# Antibody variants against a DUF4397 domain

A loop methionine, greasy and flexible among mostly polar neighbors, is the most distinctive residue of this site on a DUF4397 domain-containing protein from Pseudomonadota. Structures and outcomes alike are computed, not measured: each effect reflects how a modelled interface is rated.

Target sequence: MNNPFANRSPSLSGPATDMLPVTPSDTVDLSKVAVALYIETGGNLSFVTVTGETRNIQVADFTILPVGATRVLNMGTTASGIHALTVN

Starting antibody Fv: VH: QITLKESGPTLVKPTQTLTLTCSFSGFSLSTGPTAVGWIRQPPGKALEWLALIFSNDNKIHTTSLKTRLTISKDTSKNQVVLTMTNMDPVDTATYYCARIGFDSSPNLELTFIWGQGTTVTVSS VL: ELVLTQPPSVSAAPGQKVTISCSGSSSNSDLEGVSWYQQLPGTAPKLLIYDDDQRPSGIPDRFSGSKSGTSATLGITGLQTGDEADYYCGTTPNGGSVGVFGGGTELTVL

This is the structural model for those sequences.
Amino acid sequence: MNNPFANRSPSLSGPATDMLPVTPSDTVDLSKVAVALYIETGGNLSFVTVTGETRNIQVADFTILPVGATRVLNMGTTASGIHALTVN
Amino acid sequence: QITLKESGPTLVKPTQTLTLTCSFSGFSLSTGPTAVGWIRQPPGKALEWLALIFSNDNKIHTTSLKTRLTISKDTSKNQVVLTMTNMDPVDTATYYCARIGFDSSPNLELTFIWGQGTTVTVSS
Amino acid sequence: ELVLTQPPSVSAAPGQKVTISCSGSSSNSDLEGVSWYQQLPGTAPKLLIYDDDQRPSGIPDRFSGSKSGTSATLGITGLQTGDEADYYCGTTPNGGSVGVFGGGTELTVL
Repeated sequence: MNNPFANRSPSLSGPATDMLPVTPSDTVDLSKVAVALYIETGGNLSFVTVTGETRNIQVADFTILPVGATRVLNMGTTASGIHALTVN
Repeated sequence: QITLKESGPTLVKPTQTLTLTCSFSGFSLSTGPTAVGWIRQPPGKALEWLALIFSNDNKIHTTSLKTRLTISKDTSKNQVVLTMTNMDPVDTATYYCARIGFDSSPNLELTFIWGQGTTVTVSS
Repeated sequence: ELVLTQPPSVSAAPGQKVTISCSGSSSNSDLEGVSWYQQLPGTAPKLLIYDDDQRPSGIPDRFSGSKSGTSATLGITGLQTGDEADYYCGTTPNGGSVGVFGGGTELTVL
């Protein structure tokens, strides 16, 4: 069976290729830019978008938030089980 | 320029409810991980956090005073209101409102801007 | 419950270096996310350092922060008479708690 991700440029409109755990930090960016965030346990979520804007929203349990993010902030975040969906 | 100003009574009697208003300018409490909160300082004593309200209306209260504190915002008036019930002489302090948050420009860094404070005396 | 302990006072001469310590009381936890504040006489506090060692824009680099285990330190070099103030350590609010402040340290410049 062929790997459909092999020999192709990653697409931002397609499936992510990986999901990395996030530890919120006020000073450290995500190890890779997220194309989306997965939140297992809901609450408040504070994050920095790929356009550089800071946002603070409420999210439900098991939410997939389809917003590009560079950092998940500790200040203003009560949500947990946060993962960054990434492409290559 | 961000400014904050506290207003309310300077003298209250024991058991009364204190209501303080923070009026601010130079920012909006409508988006981002920005919050406005209240800190007090009794005469000659340390600072103490009281409560904090975020742009998305999430509220945090110091555990020891949780049942006595209410915090709310009116985004259209650029105001945050703190209510503290059952005042006692030990609550005599300078009350500060402050804006705390991460601004996205020019650098992503913590900003923490305080008002000048208002002194509230609780006395018969 | 976290209690932050600071020395009640420190002093040094102009041009010298001074350090102010902040010790956490939580027995099995490292001290995380320490902030430092300057309160000049008759004024509101001002943020000097956040997240242990981060200096916001506009704070001179002669102010520095560090942390080791359950203890944090504010360093001030090139001491000026205008640095005479009260200094507080604290923890920064997060999504679930407002934070705490230390008892404060009075810096006298002699």

Numbering is sequential along each chain and follows no antibody scheme. Each variant is made from, and compared with, the best design so far, called the template.

## CDR-H2 and target Asn44

Changing heavy-chain asparagine 56 to glutamine and light-chain tyrosine 50 to serine leaves the prediction about level. The longer amide gives up a hydrogen bond to target Asn44 and finds one to the backbone of target Asn56, plausibly an even trade. The framework tyrosine only grazes target Thr27, and the serine has no lasting contact. The template stays.

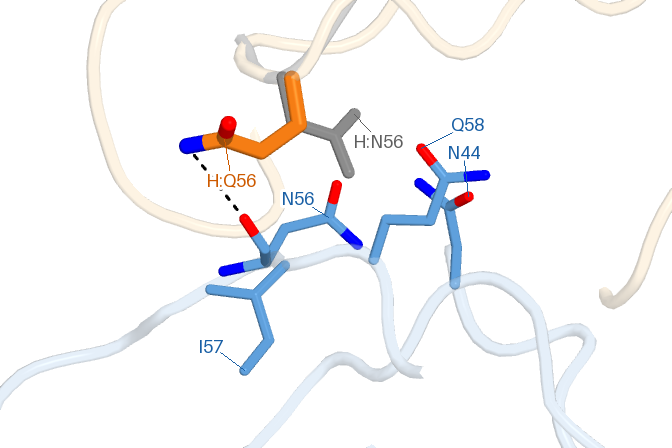
Heavy-chain asparagine 56 to glutamine near target Asn44 and Asn56, with the old side chain gray, the new one orange and target residues blue. Throughout, dashed lines are the polar contacts of just the one model drawn; the text counts only contacts that most of the models share.

Heavy-chain asparagine 58 to histidine is expected to enhance affinity, and becomes the template. Histidine still rests against target Asn44 but drops the hydrogen bond to it, while light-chain Gly95 gains a backbone bond with target Asn74. The ring may seat the antibody in a way that outweighs the local loss.

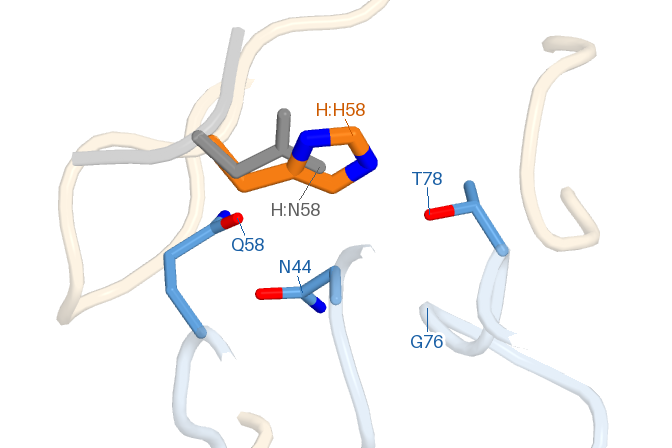
Heavy-chain asparagine 58 to histidine, with target Asn44, Gln58, Gly76 and Thr78.

## The target's Met75 loop

With heavy-chain isoleucine 100 to leucine and light-chain proline 93 to valine, the variant ranks lower and is dropped. In the template, the CDR-H3 isoleucine lies against target Met75 and the CDR-L3 proline just brushes it. The variant cannot be placed reliably, so no new contacts explain the loss.

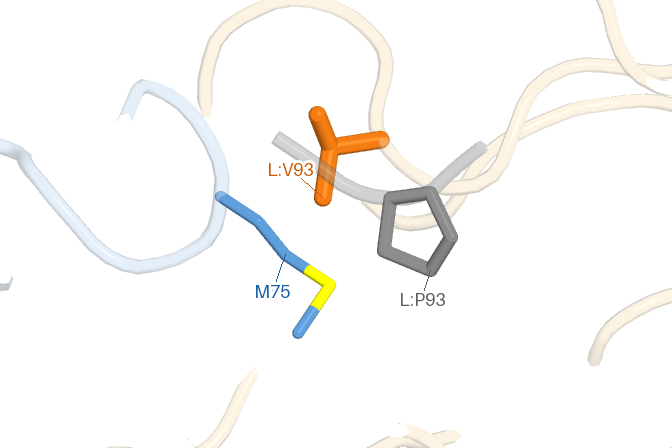
Light-chain proline 93 to valine beside target Met75, with the variant laid onto the template's pose.

On its own, light-chain proline 93 to tyrosine is computed to be unfavorable. Tyrosine reaches much further, touching target Met75 and Thr78 and bonding to the Gly76 backbone. But the antibody shifts: new contacts form elsewhere, while heavy-chain Pro33 leaves target Arg55 and heavy-chain Asn56 leaves target Asn56. The ring seems to fit only by displacing the heavy chain.

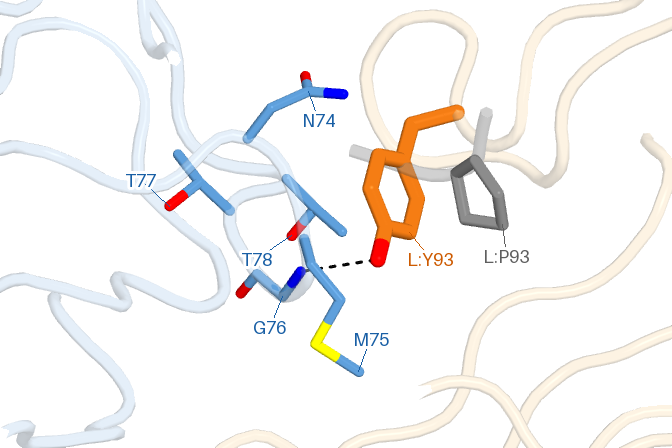
Light-chain proline 93 to tyrosine near target Met75, Gly76 and Thr78, with the template laid onto the new pose.

## CDR-L2 and target Asp26 and Thr27

Heavy-chain serine 55 to glutamine, paired with light-chain aspartate 51 to glutamine, comes out ahead in the prediction. In CDR-H2, glutamine bonds to the backbone of target Asn56, a residue serine hardly reaches. In CDR-L2, the hydrogen bond moves from target Thr27 to Asp26, an acid better suited to a neutral amide than to another acid. Either change could be responsible, and both enter the template.

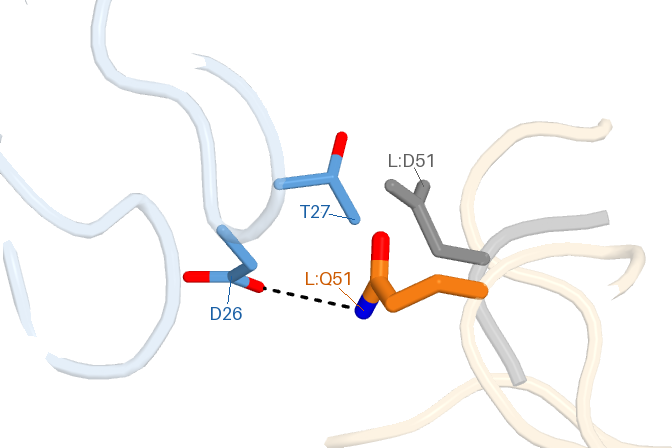
Light-chain aspartate 51 to glutamine, with target Asp26 and Thr27.

Combining heavy-chain serine 104 to asparagine with light-chain glutamine 51 to aspartate makes little computed difference. The CDR-H3 serine's hydrogen bond to target Glu53 disappears, and the restored aspartate returns to target Thr27. This hints that heavy-chain Gln55 matters more in the preceding pair, though the present changes could offset each other. Neither is kept.

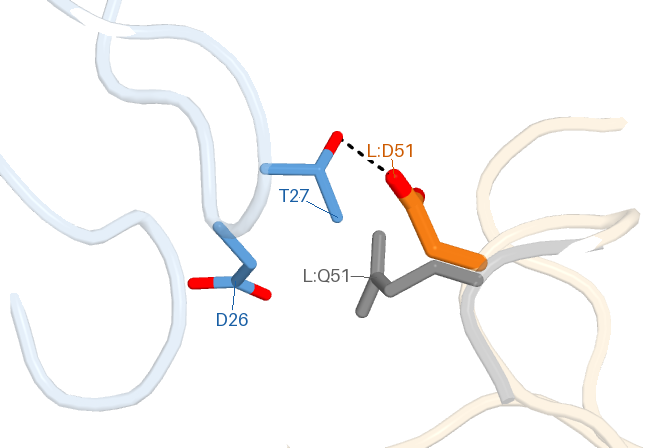
Light-chain glutamine 51 to aspartate, with target Asp26 and Thr27.

## The target strand from Thr54 to Gln58

A variant carrying heavy-chain asparagine 56 to tyrosine and light-chain proline 93 to methionine is less likely to bind, by the model. Tyrosine replaces hydrogen bonds to target Asn44 and Asn56 with packing against Asn56 and Ile57, and methionine spreads over target Met75 and Gly76. The antibody moves, breaking the bonds that heavy-chain Gln55 and light-chain Gly95 make to the target backbone. Bulk at either position could be the cause.

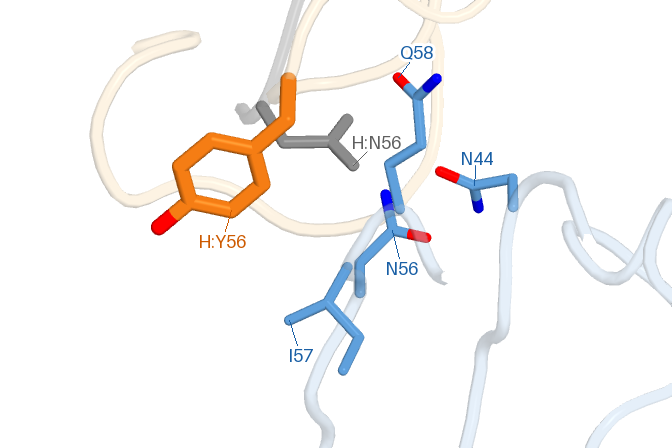
Heavy-chain asparagine 56 to tyrosine, with target Asn44, Asn56 and Ile57.

Heavy-chain proline 33 to glutamine with light-chain asparagine 94 to glutamine ranks far higher, and is the new template. Proline, in CDR-H1, simply leans on target Thr54 and Arg55. Its replacement bridges strands and loop, bonding to target Ser46 and the Met75 backbone while touching Thr54, Asn56 and Leu73. Its own backbone also bonds to target Thr54, perhaps through the amide hydrogen that proline lacks.

Heavy-chain Thr31, Ser104 and Ser105 gain bonds to target Arg55, Thr54 and Gly52, respectively. Light-chain position 94 stays at the margin, so the contacts point to position 33, though this pair does not isolate it.

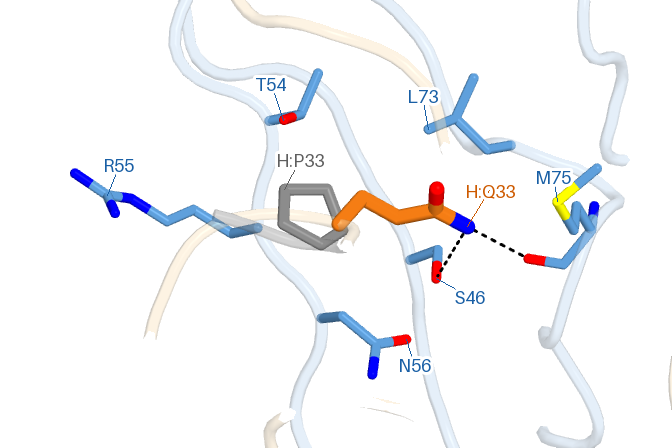
Heavy-chain proline 33 to glutamine, with target Ser46, Thr54, Leu73 and Met75.

Together, heavy-chain glutamine 33 to serine and leucine 108 to methionine are expected to reduce affinity. Serine holds only target Thr54, apparently too short to span the gap to Ser46 and Leu73, and the bonds to target Arg55 and Gly52 also go. Methionine, in CDR-H3, keeps leucine's contact with target Val48 and adds Thr54. Neither change is retained.

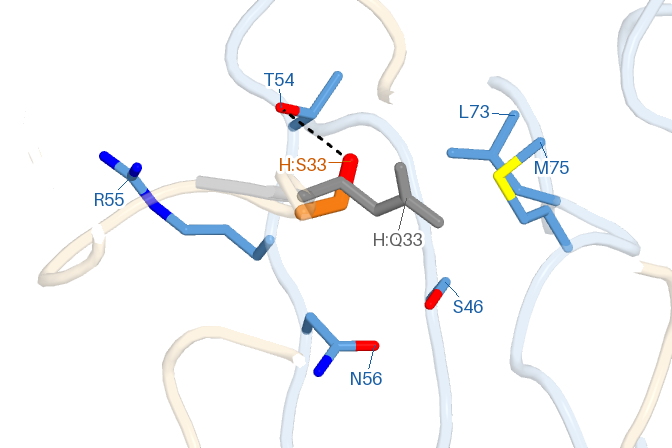
Heavy-chain glutamine 33 to serine, with target Ser46, Thr54 and Leu73.

Changing heavy-chain asparagine 56 to aspartate and serine 104 to aspartate puts the variant far behind in the prediction. The original asparagine bonds to target Asn44 and Asn56, and the serine to target Glu53 and Thr54. No dependable complex emerges for the variant. Repulsion from Glu53 and the loss of side-chain hydrogen bond donors are both plausible causes.

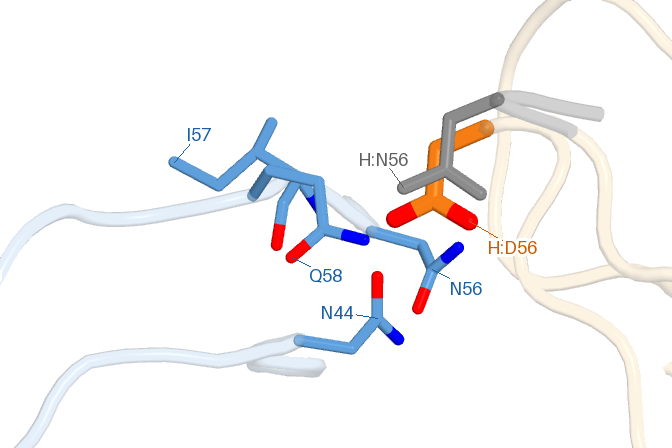
Heavy-chain asparagine 56 to aspartate near target Asn44 and Asn56, with the variant laid onto the template's pose.

Heavy-chain glutamine 33 to tyrosine plus light-chain glutamine 54 to tyrosine is computed to be strongly unfavorable. The heavy-chain ring touches a broad patch but forfeits the hydrogen bonds to target Ser46 and Thr54. The CDR-L2 ring settles on target Thr27, which glutamine only skims, and light-chain Gln51 loses its bond to target Asp26. Added packing seems a poor exchange for these polar contacts.

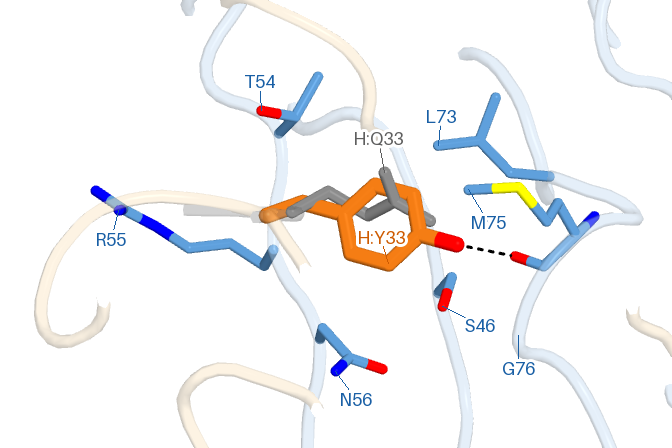
Heavy-chain glutamine 33 to tyrosine, with target Ser46, Thr54, Arg55 and Met75.

The single change of heavy-chain glutamine 33 to valine ranks alongside the template, which stays. Valine loses the side-chain bonds to target Ser46 and Met75, yet fits against Ser46, Thr54, Arg55 and Leu73 and keeps the backbone bond to Thr54. Moderate size and that backbone bond may matter more than the amide, since the proline, serine and tyrosine designs all lack this combination.

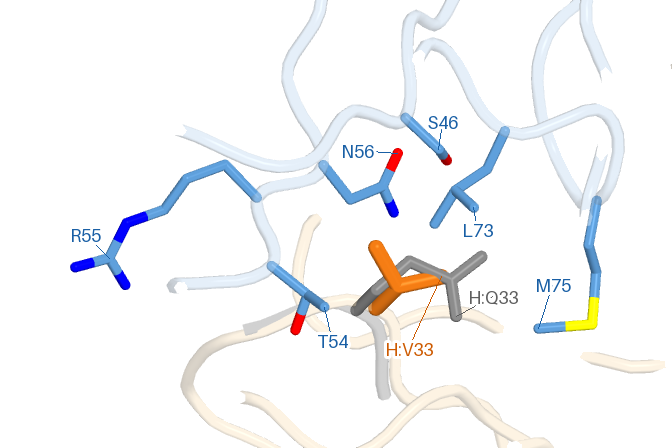
Heavy-chain glutamine 33 to valine, with target Ser46, Thr54, Arg55 and Leu73.

## Between target Asn56 and Gly76

The model makes binding far less likely with heavy-chain phenylalanine 54 to asparagine and serine 104 to arginine. In the template, the CDR-H2 phenylalanine covers target Asn56, Met75 and Gly76, and the serine bonds to target Glu53 and Thr54. Arginine could in principle pair with Glu53, but the variant's placement is too uncertain to show this.

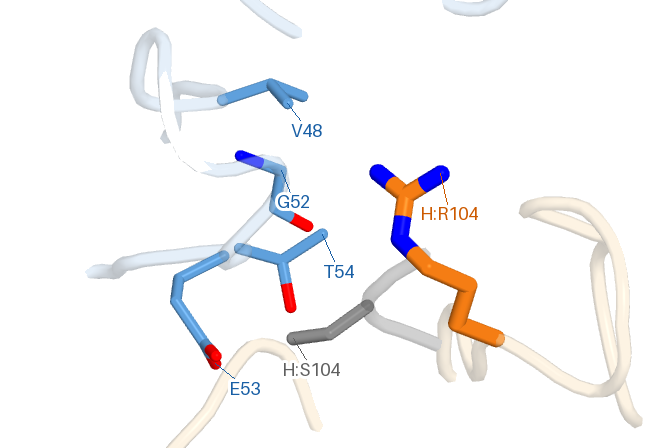
Heavy-chain serine 104 to arginine near target Glu53 and Thr54, with the variant laid onto the template's pose.

Heavy-chain phenylalanine 54 to threonine, alone, is expected to reduce affinity sharply. Again the model settles on no trustworthy arrangement, but here the loss belongs to one position. Glycine leaves its backbone exposed, so target Gly76 and its neighbors probably suit a flat ring that a small polar side chain cannot replace.

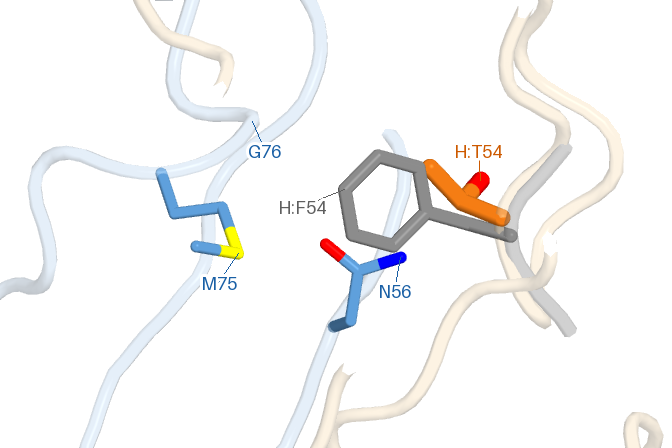
Heavy-chain phenylalanine 54 to threonine near target Asn56, Met75 and Gly76, with the variant laid onto the template's pose.

## CDR-H3 and target Gly52

Heavy-chain serine 104 to glutamine with light-chain threonine 92 to tyrosine is computed to be roughly neutral. Glutamine loses serine's bonds to target Glu53 and Thr54, and neighboring heavy-chain Ser105 lets go of target Gly52. In CDR-L3, where threonine scarcely meets target Met75, tyrosine presses against it and bonds to target Asp26. Gain and loss may cancel, and neither change is kept.

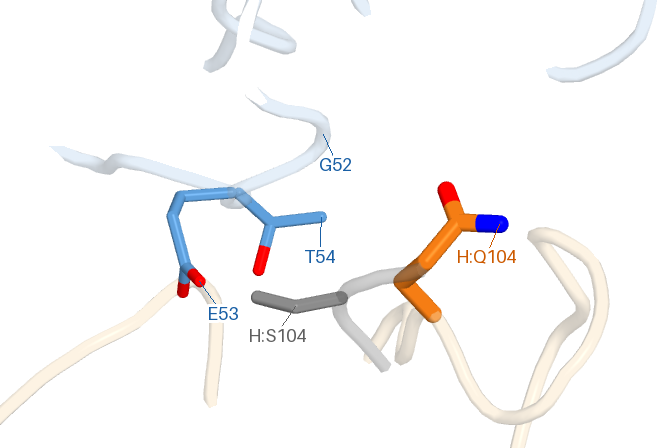
Heavy-chain serine 104 to glutamine, with target Gly52, Glu53 and Thr54.

Predicted affinity hardly moves with heavy-chain serine 105 to glutamate, so the template stands. The hydroxyl's bond to target Gly52 goes, but the packing and the backbone-to-backbone bond remain. A contact made through the main chain can plausibly tolerate quite different side chains.

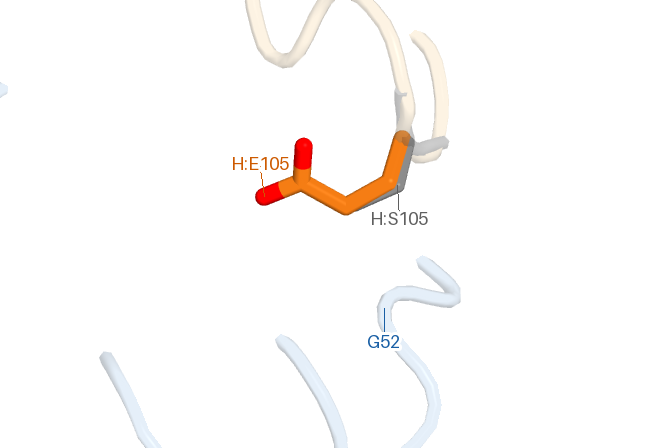
Heavy-chain serine 105 to glutamate, with target Gly52.

## Around target Met75 and the neighboring strands

Changing heavy-chain histidine 58 to phenylalanine and leucine 110 to phenylalanine comes out about even in the prediction. The ring at 58 keeps target Asn44 and adds Gly76 and Thr78, while the one at 110, in CDR-H3, firms up a faint contact with target Met75. Bonds to target Arg55 and Gly52 are lost elsewhere, possibly offsetting the packing. The template is unchanged.

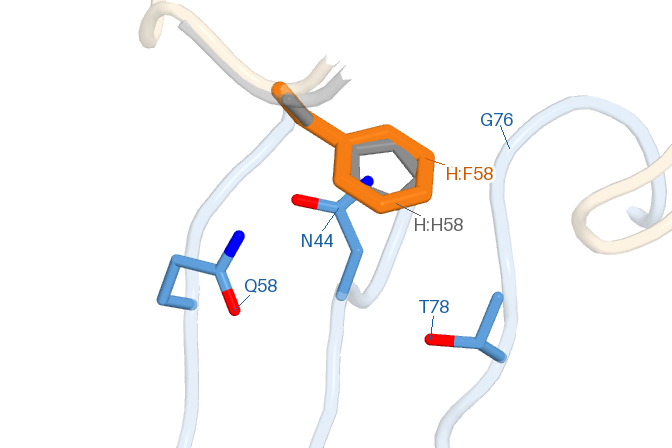
Heavy-chain histidine 58 to phenylalanine, with target Asn44, Gly76 and Thr78.

With heavy-chain glycine 32 to asparagine and light-chain proline 93 to methionine, the variant ranks far lower and is set aside. The CDR-H1 asparagine, like glycine, only skims the target strand. Methionine extends proline's contact with target Met75 to Gly76, but hydrogen bonds to target Arg55, Gly52 and Asp26 drop out elsewhere. Crowding at 93 or lost backbone freedom at 32 could explain this.

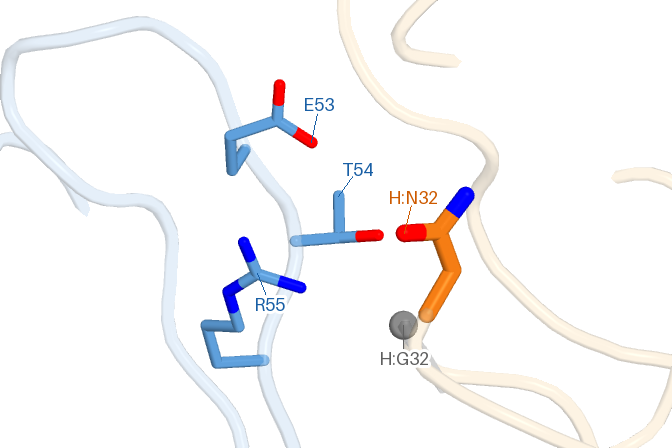
Heavy-chain glycine 32 to asparagine, with target Glu53, Thr54 and Arg55.

## The whole interface

The best design ranks far above the start in the prediction. It carries heavy-chain proline 33 to glutamine, serine 55 to glutamine and asparagine 58 to histidine, with light-chain aspartate 51 to glutamine and asparagine 94 to glutamine.

Final sequence: VH: QITLKESGPTLVKPTQTLTLTCSFSGFSLSTGQTAVGWIRQPPGKALEWLALIFQNDHKIHTTSLKTRLTISKDTSKNQVVLTMTNMDPVDTATYYCARIGFDSSPNLELTFIWGQGTTVTVSS VL: ELVLTQPPSVSAAPGQKVTISCSGSSSNSDLEGVSWYQQLPGTAPKLLIYQDDQRPSGIPDRFSGSKSGTSATLGITGLQTGDEADYYCGTTPQGGSVGVFGGGTELTVL

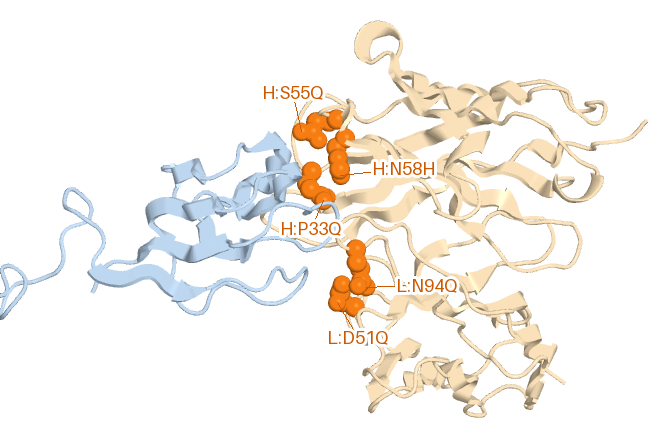
The final complex, with the target pale blue, the antibody pale orange and side chains that differ from the start as orange spheres.

The predictions favor a binder that covers target Met75 with hydrophobic side chains, here including heavy-chain Phe54, Ile100 and Phe102, while hydrogen bonding along the target strand from Gly52 to Asn56. On the heavy chain, they prefer an aromatic ring at 54, a medium-sized glutamine or valine at 33, and histidine, or perhaps phenylalanine, at 58. Neutral amides at 55 and 56 and serine at 104 suit the polar strand, though these are tested only in pairs. Heavy-chain position 105 and light-chain position 51 appear more tolerant.

The predictions argue against shrinking heavy-chain Phe54 and against replacing light-chain Pro93: every variant that does either falls behind. Paired changes also caution against very small or bulky residues at heavy-chain 33, and against acids at heavy-chain 56 and 104 together. Extra bulk is best avoided where it costs hydrogen bonds elsewhere in the modelled interface.